The target is a type II toxin-antitoxin system PemK/MazF family toxin from Micromonosporaceae.

Target sequence (residues cited without a prefix): MRRGTVVGHALRDRRFVVVSCQAITDTGTVVVAEIADAVPSGARGMLAVPLTDADPVPGAVLSWRINYMAADRLGGQLGELSAETVERLDMALRATLDL

Starting antibody Fv (heavy chain H: and light chain L:, each numbered sequentially): VH: QVQLVQSGAEVKKPGASVKVSCKASGYNFRYSVASWVRQAPGQGLEWMGVIFPGLKPEYAQKLQGRVTMTTDTSTSTAYMELRSLRSDDTAVYYCARHRGLIMDVWGQGTTVTVSS VL: DIQMTQSPSSLSASVGDRVTITCRASEDISDGLSWYQQKPGKAPKLLIYAADTLETGVPSRFSGSGSGTDFTLTISSLQPEDFATYYCQQDLKGTTFGQGTKLEIK

A model of the two together, with the target as the first chain:
Amino acid sequence: MRRGTVVGHALRDRRFVVVSCQAITDTGTVVVAEIADAVPSGARGMLAVPLTDADPVPGAVLSWRINYMAADRLGGQLGELSAETVERLDMALRATLDL
Amino acid sequence: QVQLVQSGAEVKKPGASVKVSCKASGYNFRYSVASWVRQAPGQGLEWMGVIFPGLKPEYAQKLQGRVTMTTDTSTSTAYMELRSLRSDDTAVYYCARHRGLIMDVWGQGTTVTVSS
Amino acid sequence: DIQMTQSPSSLSASVGDRVTITCRASEDISDGLSWYQQKPGKAPKLLIYAADTLETGVPSRFSGSGSGTDFTLTISSLQPEDFATYYCQQDLKGTTFGQGTKLEIK
């Protein structure tokens, strides 16, 4: 699994996208951002990343819902975000975590 | 230091359009959310919409179809255009920079007067 | 839209008084509530965000509380420079401001 991979949760109906670099992910601890079912509105909607038909699942990535997880807590891989979606996620993460 | 400097006061006739500029400095404009908020004389604040550079803006439902918000990252400038002006569009128009979800820095305001 | 109702619409108070302004949301907004101060002829100034977090540089006499639908802004000891109109604002679903509370100093 790599940056941009969409994963489930091992025990819950939750979905995430991997945002950590490969070196960190290879340690067995993965940094993820949560995917919500609905796209938020207003300023929250500007910091979320709506998923498109080019992405493996519907919903929106919530750039402020970041956590670390042990890799064995993650469920199956559901696909990869499109390059366009990853670029938008990078923009949203910069806004959320800024510098 | 974070600053937002807006264009000057405008006097317009009903049916015209106005385009207000908001020049940003002191922060990463390209990666920052901005809002536009207006205030009619003696009245409260009314949110008009929000934009993140490179993304489609979201507008207040009441203004959908009459407002266009754009950005120019090369000049760190946000723009708000309001079309088909009416007398009840007379207001002070503010831009505001978001820090996350909150409007922490505001422009000085631009007075737009719509009179026959 | 989420409606934000402030109470009272206006009040007069003396220097040194404890002042409380309330804001009610038409639906649960968790802690997605900010308070702004606006003086005549000036842009609004952020005082409090996330319902209870004081913005940097804001005097500690200002405080916020509440969660869900009911929120308060408190000024513990009113100062002459606190004459202003105060607005609450929700960020959960779009953006909505309360109608404002005008605070006049006796």

Every structure and binding effect described here is a computational prediction, not a measurement.

## Variant 1

Q: Is arginine in place of H:Glu58, with aspartate in place of H:Gly100 and glutamate in place of L:Asp91, a predicted gain, a loss or neutral for binding?

A: A large predicted loss, so the starting design remains the current lead. In that design, H:Glu58 in CDR-H2 rests against Ser41 and hydrogen-bonds to the Gly42 backbone, while H:Gly100 in CDR-H3 grazes Leu47. L:Asp91 in CDR-L3 holds Arg44 through a salt bridge and a backbone hydrogen bond. The variant cannot be placed reliably on the target, so its contacts are unknown.

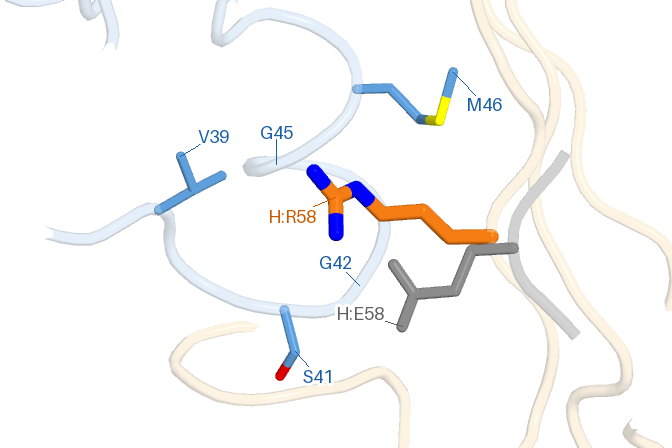
Arginine (orange) in place of H:Glu58 (gray), with target residues including Ser41, Gly42 and Met46 (blue). These views use one predicted model apiece and draw its polar contacts as dashes; the text counts only contacts that most of the models share.

## Variant 2

Q: With alanine in place of L:Gly32 and tryptophan in place of L:Leu92, how is the design predicted to fare against the current lead?

A: It is predicted to fare better, and both edits are carried forward. L:Leu92 in CDR-L3 only brushes Arg44, whereas tryptophan lies against it. Position L:32 in CDR-L1 stays at the fringe of that arginine, and H:Arg97 gains a salt bridge to Asp98. An aromatic ring suits arginine's flat, positive group, which may explain the gain, though neither edit is tested alone.

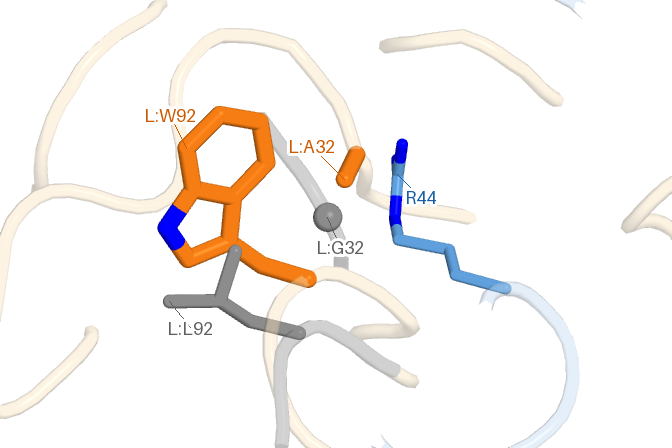
Tryptophan in place of L:Leu92 and alanine in place of L:Gly32, with Arg44.

## Variant 3

Q: Is leucine in place of H:Phe52, with tyrosine in place of H:His98, predicted to be favourable or unfavourable for binding?

A: Unfavourable, by prediction, and the edits are dropped. H:Phe52 in CDR-H2 spans Met46, Met91 and Ala95, a nonpolar patch on the target's helices, but leucine reaches only Met46. The tyrosine in CDR-H3 settles against Ala43, while H:Trp47 meets Gly42 and H:Leu55 meets Arg88. These additions apparently do not make up for poorer coverage of the patch.

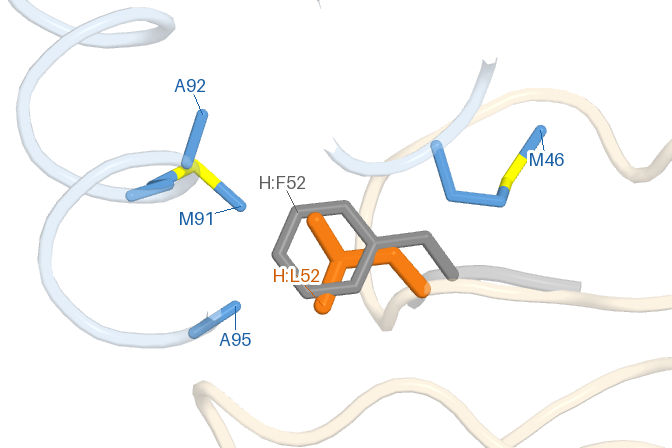
Leucine in place of H:Phe52, with Met46, Met91, Ala92 and Ala95.

## Variant 4

Q: Is tryptophan in place of H:Phe52, with glutamate in place of L:Asp91, expected to help, hurt or be neutral?

A: It is expected to hurt badly, and the current lead stands. Both edits keep the general chemistry but enlarge the side chain, one at the methionine patch and one at the Arg44 salt bridge. Size may matter at either site, but no dependable bound structure emerges to show how.

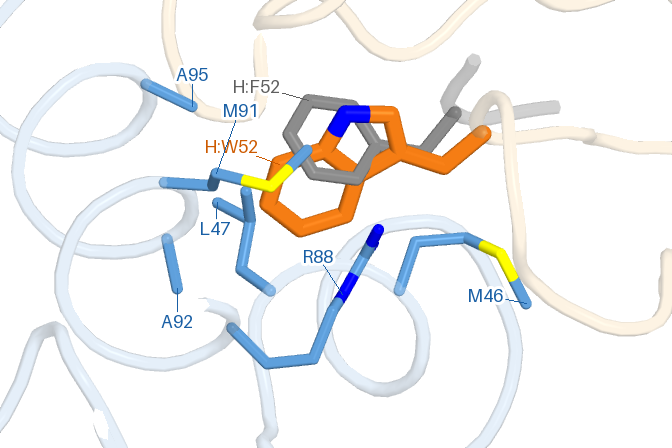
Tryptophan in place of H:Phe52, with target residues including Met46, Met91 and Ala95.

## Variant 5

Q: Is arginine in place of H:Tyr31, with valine in place of H:Leu55, predicted to strengthen or weaken binding?

A: It is predicted to weaken it, so neither edit stays. H:Tyr31 in CDR-H1 lies against Met91 and Arg94. Arginine gives up Met91 and brings its positive charge close to Arg94, a likely source of repulsion. The valine in CDR-H2 makes firmer contact with Met46 than leucine does, but the salt bridge from H:Arg97 to Asp98 disappears.

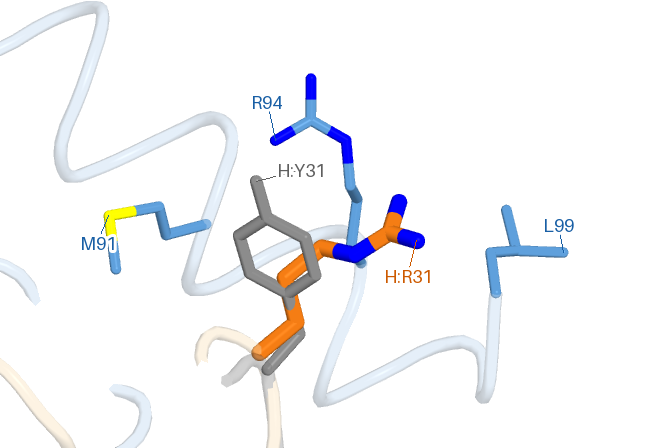
Arginine in place of H:Tyr31, with Met91, Arg94 and Leu99.

## Variant 6

Q: Would you label aspartate in place of H:Lys56, with arginine in place of H:Leu101, a predicted gain, a loss or neutral?

A: A large predicted loss, and both edits are discarded. H:Lys56 in CDR-H2 hardly reaches Met46, but H:Leu101 in CDR-H3 nestles among Ala43, Arg44 and Leu47. A positive charge would plausibly suit neither Arg44 nor nonpolar Leu47, although the variant has no trustworthy placement to confirm this.

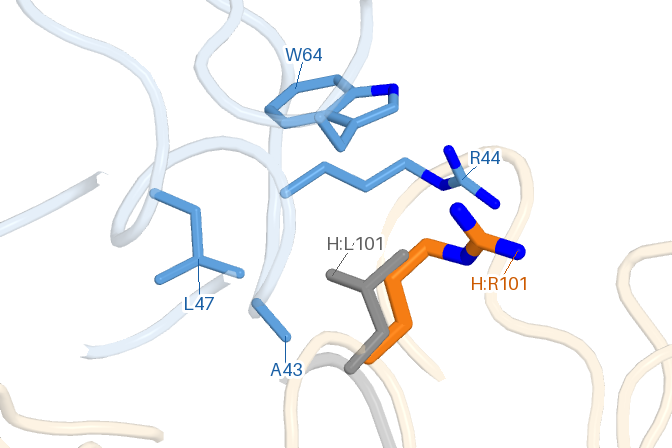
Arginine in place of H:Leu101, overlaid on the earlier design's pose, with Ala43, Arg44, Leu47 and Trp64.

## Variant 7

Q: How is glutamine in place of L:Gly94 predicted to fare compared with the current lead?

A: About equally in the prediction, and the current lead is unchanged. The glycine in CDR-L3 hydrogen-bonds to Ser41 through its backbone, whereas glutamine here only skims Ser41 and Gly42. Elsewhere, H:Leu55 gains contact with Arg88 and H:Arg97 loses its salt bridge to Asp98. These shifts seem either minor or mutually offsetting.

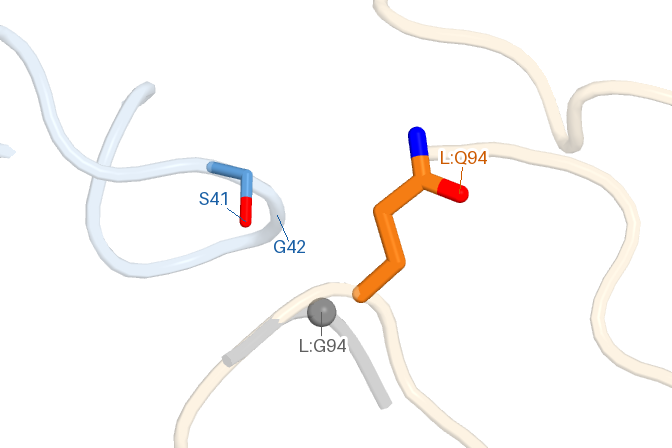
Glutamine in place of L:Gly94, with Ser41 and Gly42.

## Variant 8

Q: Is arginine in place of H:Tyr31, with threonine in place of both H:Val50 and H:Leu55, favourable or unfavourable for predicted binding?

A: Strongly unfavourable in the prediction, so none is kept. The variant's position on the target is uncertain, but arginine may again repel Arg94. H:Val50 in CDR-H2 normally sits against Gly42 and Met46, where threonine would bring a hydroxyl into a nonpolar contact. H:Leu55 has only glancing contacts with Met46 and Arg88 to lose.

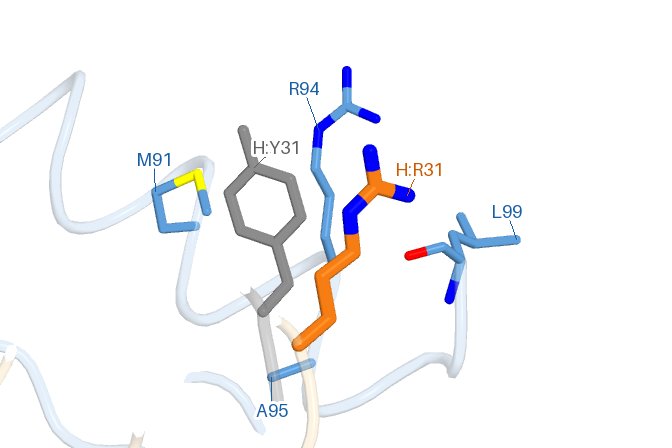
Arginine in place of H:Tyr31, with Met91, Arg94, Ala95 and Leu99.

## Variant 9

Q: Is tryptophan in place of H:Phe52, on its own, expected to help, hurt or be neutral?

A: It is expected to hurt greatly, and phenylalanine stays. Tryptophan retains Met46, Met91 and Ala95 and even adds Ala92, so the contacts do not explain the loss. The larger ring may fit the patch awkwardly. This edit alone could account for the outcome of variant 4, which leaves the effect of glutamate at L:91 unresolved.

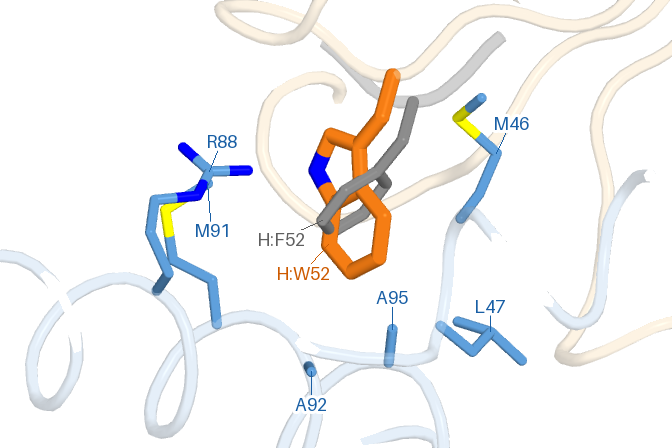
Tryptophan in place of H:Phe52, with target residues including Met46, Met91, Ala92 and Ala95.

## Variant 10

Q: Are phenylalanine in place of H:Tyr31, leucine in place of H:Phe52 and asparagine in place of L:Asp91 together predicted to strengthen or weaken binding?

A: They are predicted to weaken it sharply, and all are dropped. H:Phe31 keeps Arg94, and H:Leu52 keeps Met46 and Ala95, but both let go of Met91. L:Asn91 still hydrogen-bonds to Arg44 but, being uncharged, cannot form the salt bridge. Reduced nonpolar contact and the missing charge pair may both contribute.

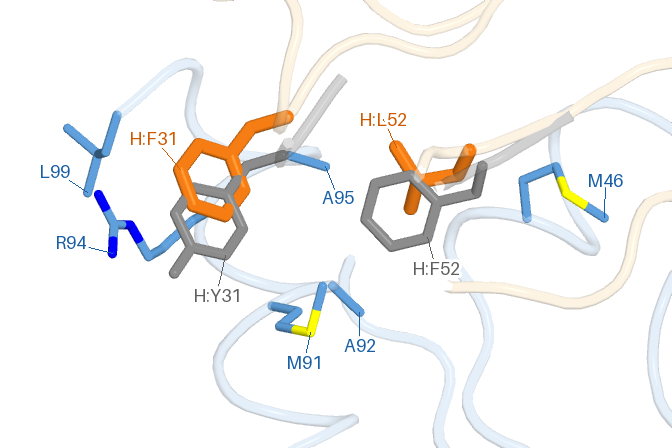
Phenylalanine in place of H:Tyr31 and leucine in place of H:Phe52, with target residues including Met46, Met91, Arg94 and Ala95.

## Variant 11

Q: Do methionine in place of H:Arg30 and tyrosine in place of both H:Glu58 and L:Asp91 give a predicted gain, a loss or no change?

A: A large predicted loss, leaving the current lead in place. H:Arg30 in CDR-H1 merely grazes Met91, while the two acidic residues engage Ser41, Gly42 and Arg44. Exchanging their carboxylates for bulky neutral rings is a plausible cause, but the modelled complex is too uncertain to show new contacts.

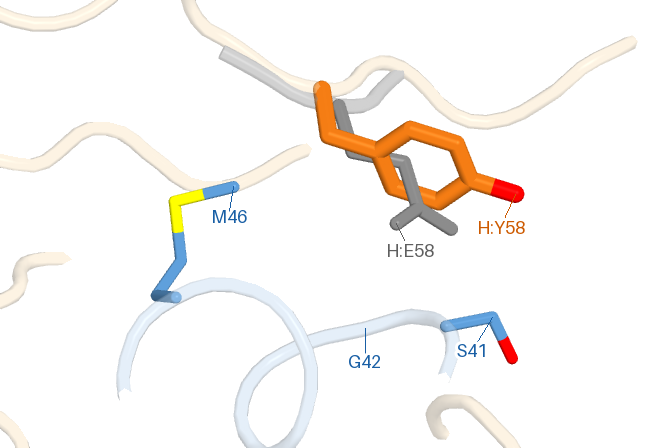
Tyrosine in place of H:Glu58, overlaid on the earlier design's pose, with Ser41, Gly42 and Met46.

## Variant 12

Q: How is aspartate in place of H:Val33, with glutamine in place of H:Glu58, predicted to fare against the current lead?

A: It is predicted to fare far worse and is set aside. H:Val33 in CDR-H1 touches Met46 and Leu47, and burying a charge there would probably be costly. Glutamine could also alter the hydrogen bond to Gly42. With no reliable structure and neither edit tested alone, their effects cannot be separated.

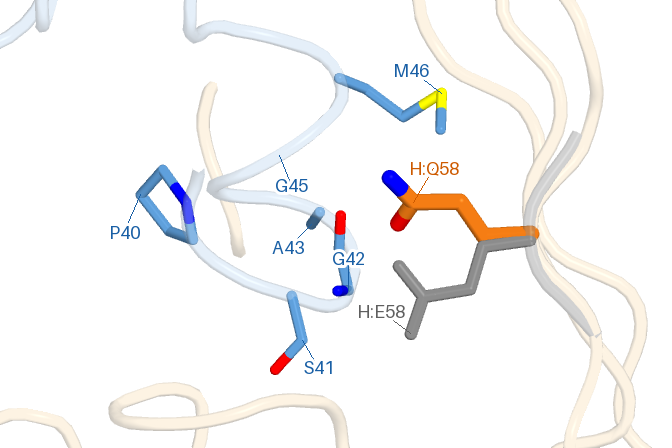
Glutamine in place of H:Glu58, overlaid on the earlier design's pose, with target residues including Ser41, Gly42 and Met46.

## Variant 13

Q: Is tryptophan in place of H:Val50 predicted to be favourable or unfavourable for binding?

A: It is predicted to be very unfavourable, so valine stays. Valine fits against Gly42 and Met46, and this single edit leaves the antibody without a convincing position on the target. Glycine lets the target's backbone approach closely, so there is probably too little room for tryptophan's double ring.

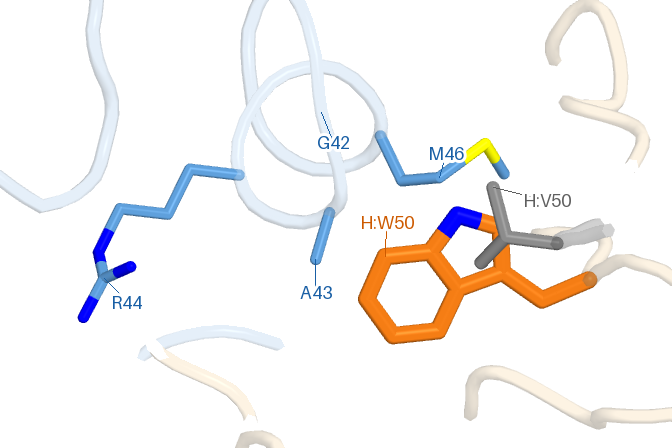
Tryptophan in place of H:Val50, with Gly42, Ala43, Arg44 and Met46.

## Variant 14

Q: Is phenylalanine in place of H:Leu101 expected to help, hurt or be neutral?

A: It is expected to help, and this variant becomes the current lead. Phenylalanine keeps leucine's contacts with Ala43, Arg44 and Leu47 and also reaches Trp64 in a target loop. H:Leu55 gains Met91, while H:Arg97 loses its salt bridge to Asp98. The gain belongs to this one edit, probably because the ring extends the nonpolar contact to an aromatic partner.

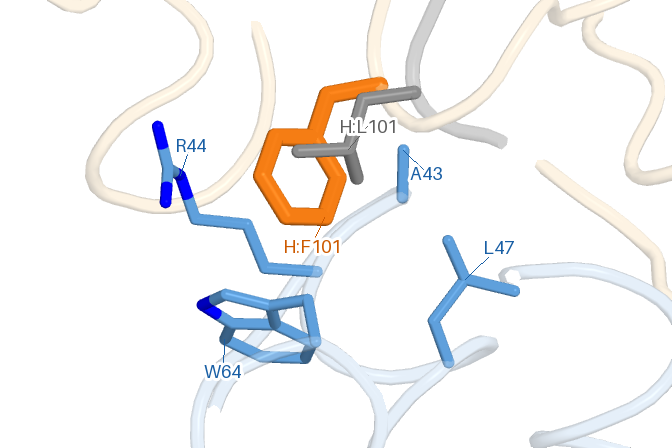
Phenylalanine in place of H:Leu101, with Ala43, Arg44, Leu47 and Trp64.

## Variant 15

Q: Are glutamate in place of H:Ile51, leucine in place of H:Glu58 and tyrosine in place of L:Ala32 together a predicted gain, a loss or neutral?

A: A large predicted loss, and none is retained. Position H:51 in CDR-H2 stays marginal to Met46. H:Leu58 trades the Ser41 contact and Gly42 hydrogen bond for contact with Gly45 and Met46. L:Tyr32 leans on Arg44, but L:Trp92 no longer does. H:Val50 shifts from Gly42 to Ala43, H:Trp47 picks up Gly42, and H:Leu55 loses Met91. The new contacts seem to displace more useful ones.

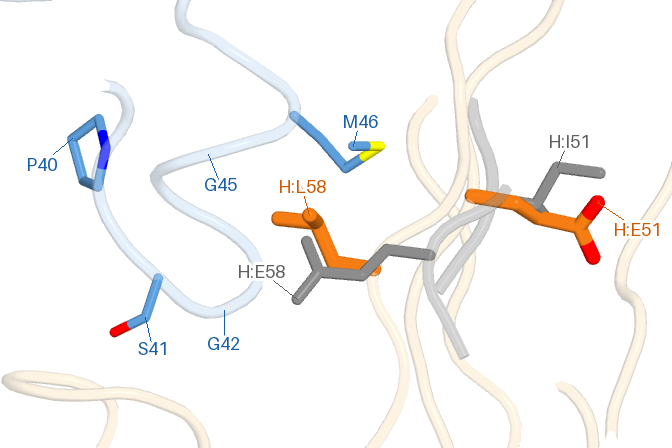
Leucine in place of H:Glu58 and glutamate in place of H:Ile51, with target residues including Ser41, Gly42, Gly45 and Met46.

## Variant 16

Q: With valine in place of H:Pro53, glutamine in place of L:Gly94 and histidine in place of L:Thr95, how is the design predicted to fare?

A: It is predicted to fare better than the current lead, and all three edits are carried forward. L:Thr95 in CDR-L3 has no lasting target contact, whereas histidine rests on Ala43 and hydrogen-bonds to its backbone. L:Gln94 here preserves the backbone bond to Ser41, and H:Val53 in CDR-H2 gives up proline's faint contact with Met91. H:His98 gains Ala43, and H:Val33 loses Leu47. Since the glutamine alone looks neutral in variant 7, L:His95 is a plausible contributor, but no variant isolates it.

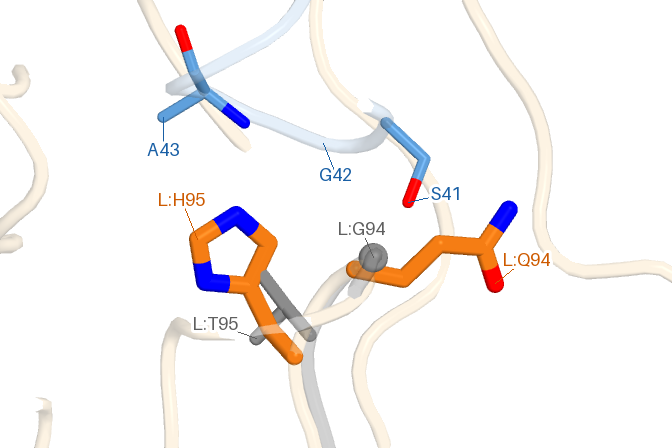
Glutamine in place of L:Gly94 and histidine in place of L:Thr95, with Ser41, Gly42 and Ala43.

## Variant 17

Q: Are phenylalanine in place of H:Val50, leucine in place of H:Phe101 and lysine in place of L:Gln94 together predicted to strengthen or weaken binding?

A: They are predicted to weaken it greatly, and the current lead stands. No dependable complex emerges. A ring at H:50 may crowd Gly42 and Met46, as suspected for tryptophan, and leucine reverses the edit that reaches Trp64. Whether lysine would keep the backbone bond to Ser41 is unknown.

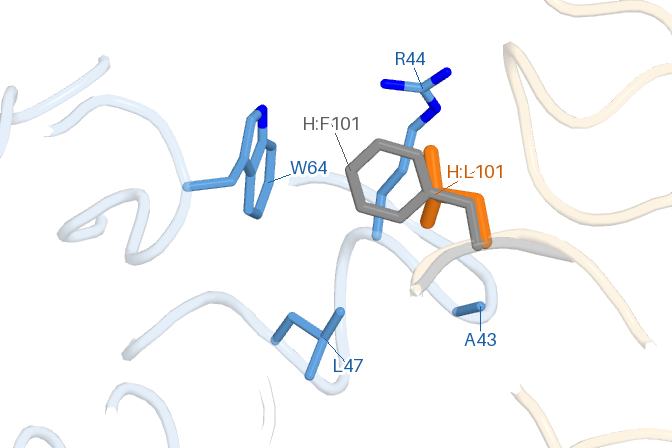
Leucine in place of H:Phe101, overlaid on the earlier design's pose, with Ala43, Arg44, Leu47 and Trp64.

## What the predictions favour

Variant 16 is the best design overall and is predicted to bind far better than the start. Its new residues are H:Val53, H:Phe101, L:Ala32, L:Trp92, L:Gln94 and L:His95.

Final sequence: VH: QVQLVQSGAEVKKPGASVKVSCKASGYNFRYSVASWVRQAPGQGLEWMGVIFVGLKPEYAQKLQGRVTMTTDTSTSTAYMELRSLRSDDTAVYYCARHRGFIMDVWGQGTTVTVSS VL: DIQMTQSPSSLSASVGDRVTITCRASEDISDALSWYQQKPGKAPKLLIYAADTLETGVPSRFSGSGSGTDFTLTISSLQPEDFATYYCQQDWKQHTFGQGTKLEIK

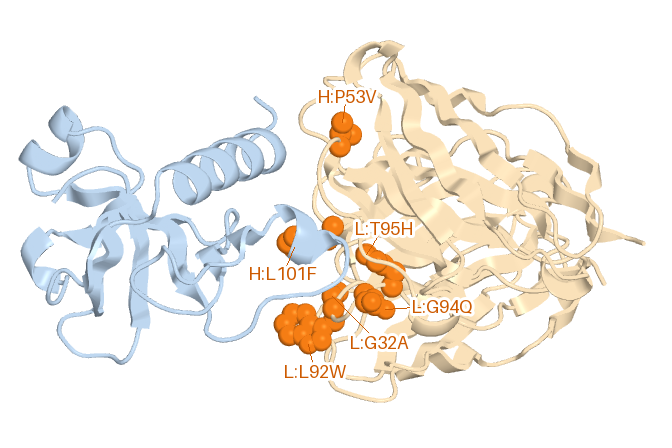
The whole final complex, with the target pale blue, the binder pale orange and side chains that differ from the start as orange spheres.

On the target's nonpolar surface, the predictions favour hydrophobic side chains of closely matched size. Phenylalanine at H:52 covers Met46, Met91 and Ala95, and another at H:101 reaches Arg44, Leu47 and Trp64. Compact valines at H:33 and H:50 sit against Met46. Tyrosine at H:31 and leucine at H:55 share Met91, while touching Arg94 and Arg88 respectively.

Along the stretch from Ser41 to Arg44, they favour hydrogen bonds and complementary charge, though this evidence comes mostly from combined edits. Glutamate at H:58 and histidine at L:95 bond to the target's backbone, and the backbone of L:94 bonds to Ser41. Arg44 takes an aspartate at L:91 and an aromatic ring at L:92.

The clearest thing to avoid is tryptophan at H:50 or H:52, where each edit alone causes a large predicted loss. Less directly, the predictions argue against positive charge beside Arg44 or Arg94, negative charge against Met46 and Leu47, a smaller side chain at H:52, and removal of the acidic residues at H:58 and L:91.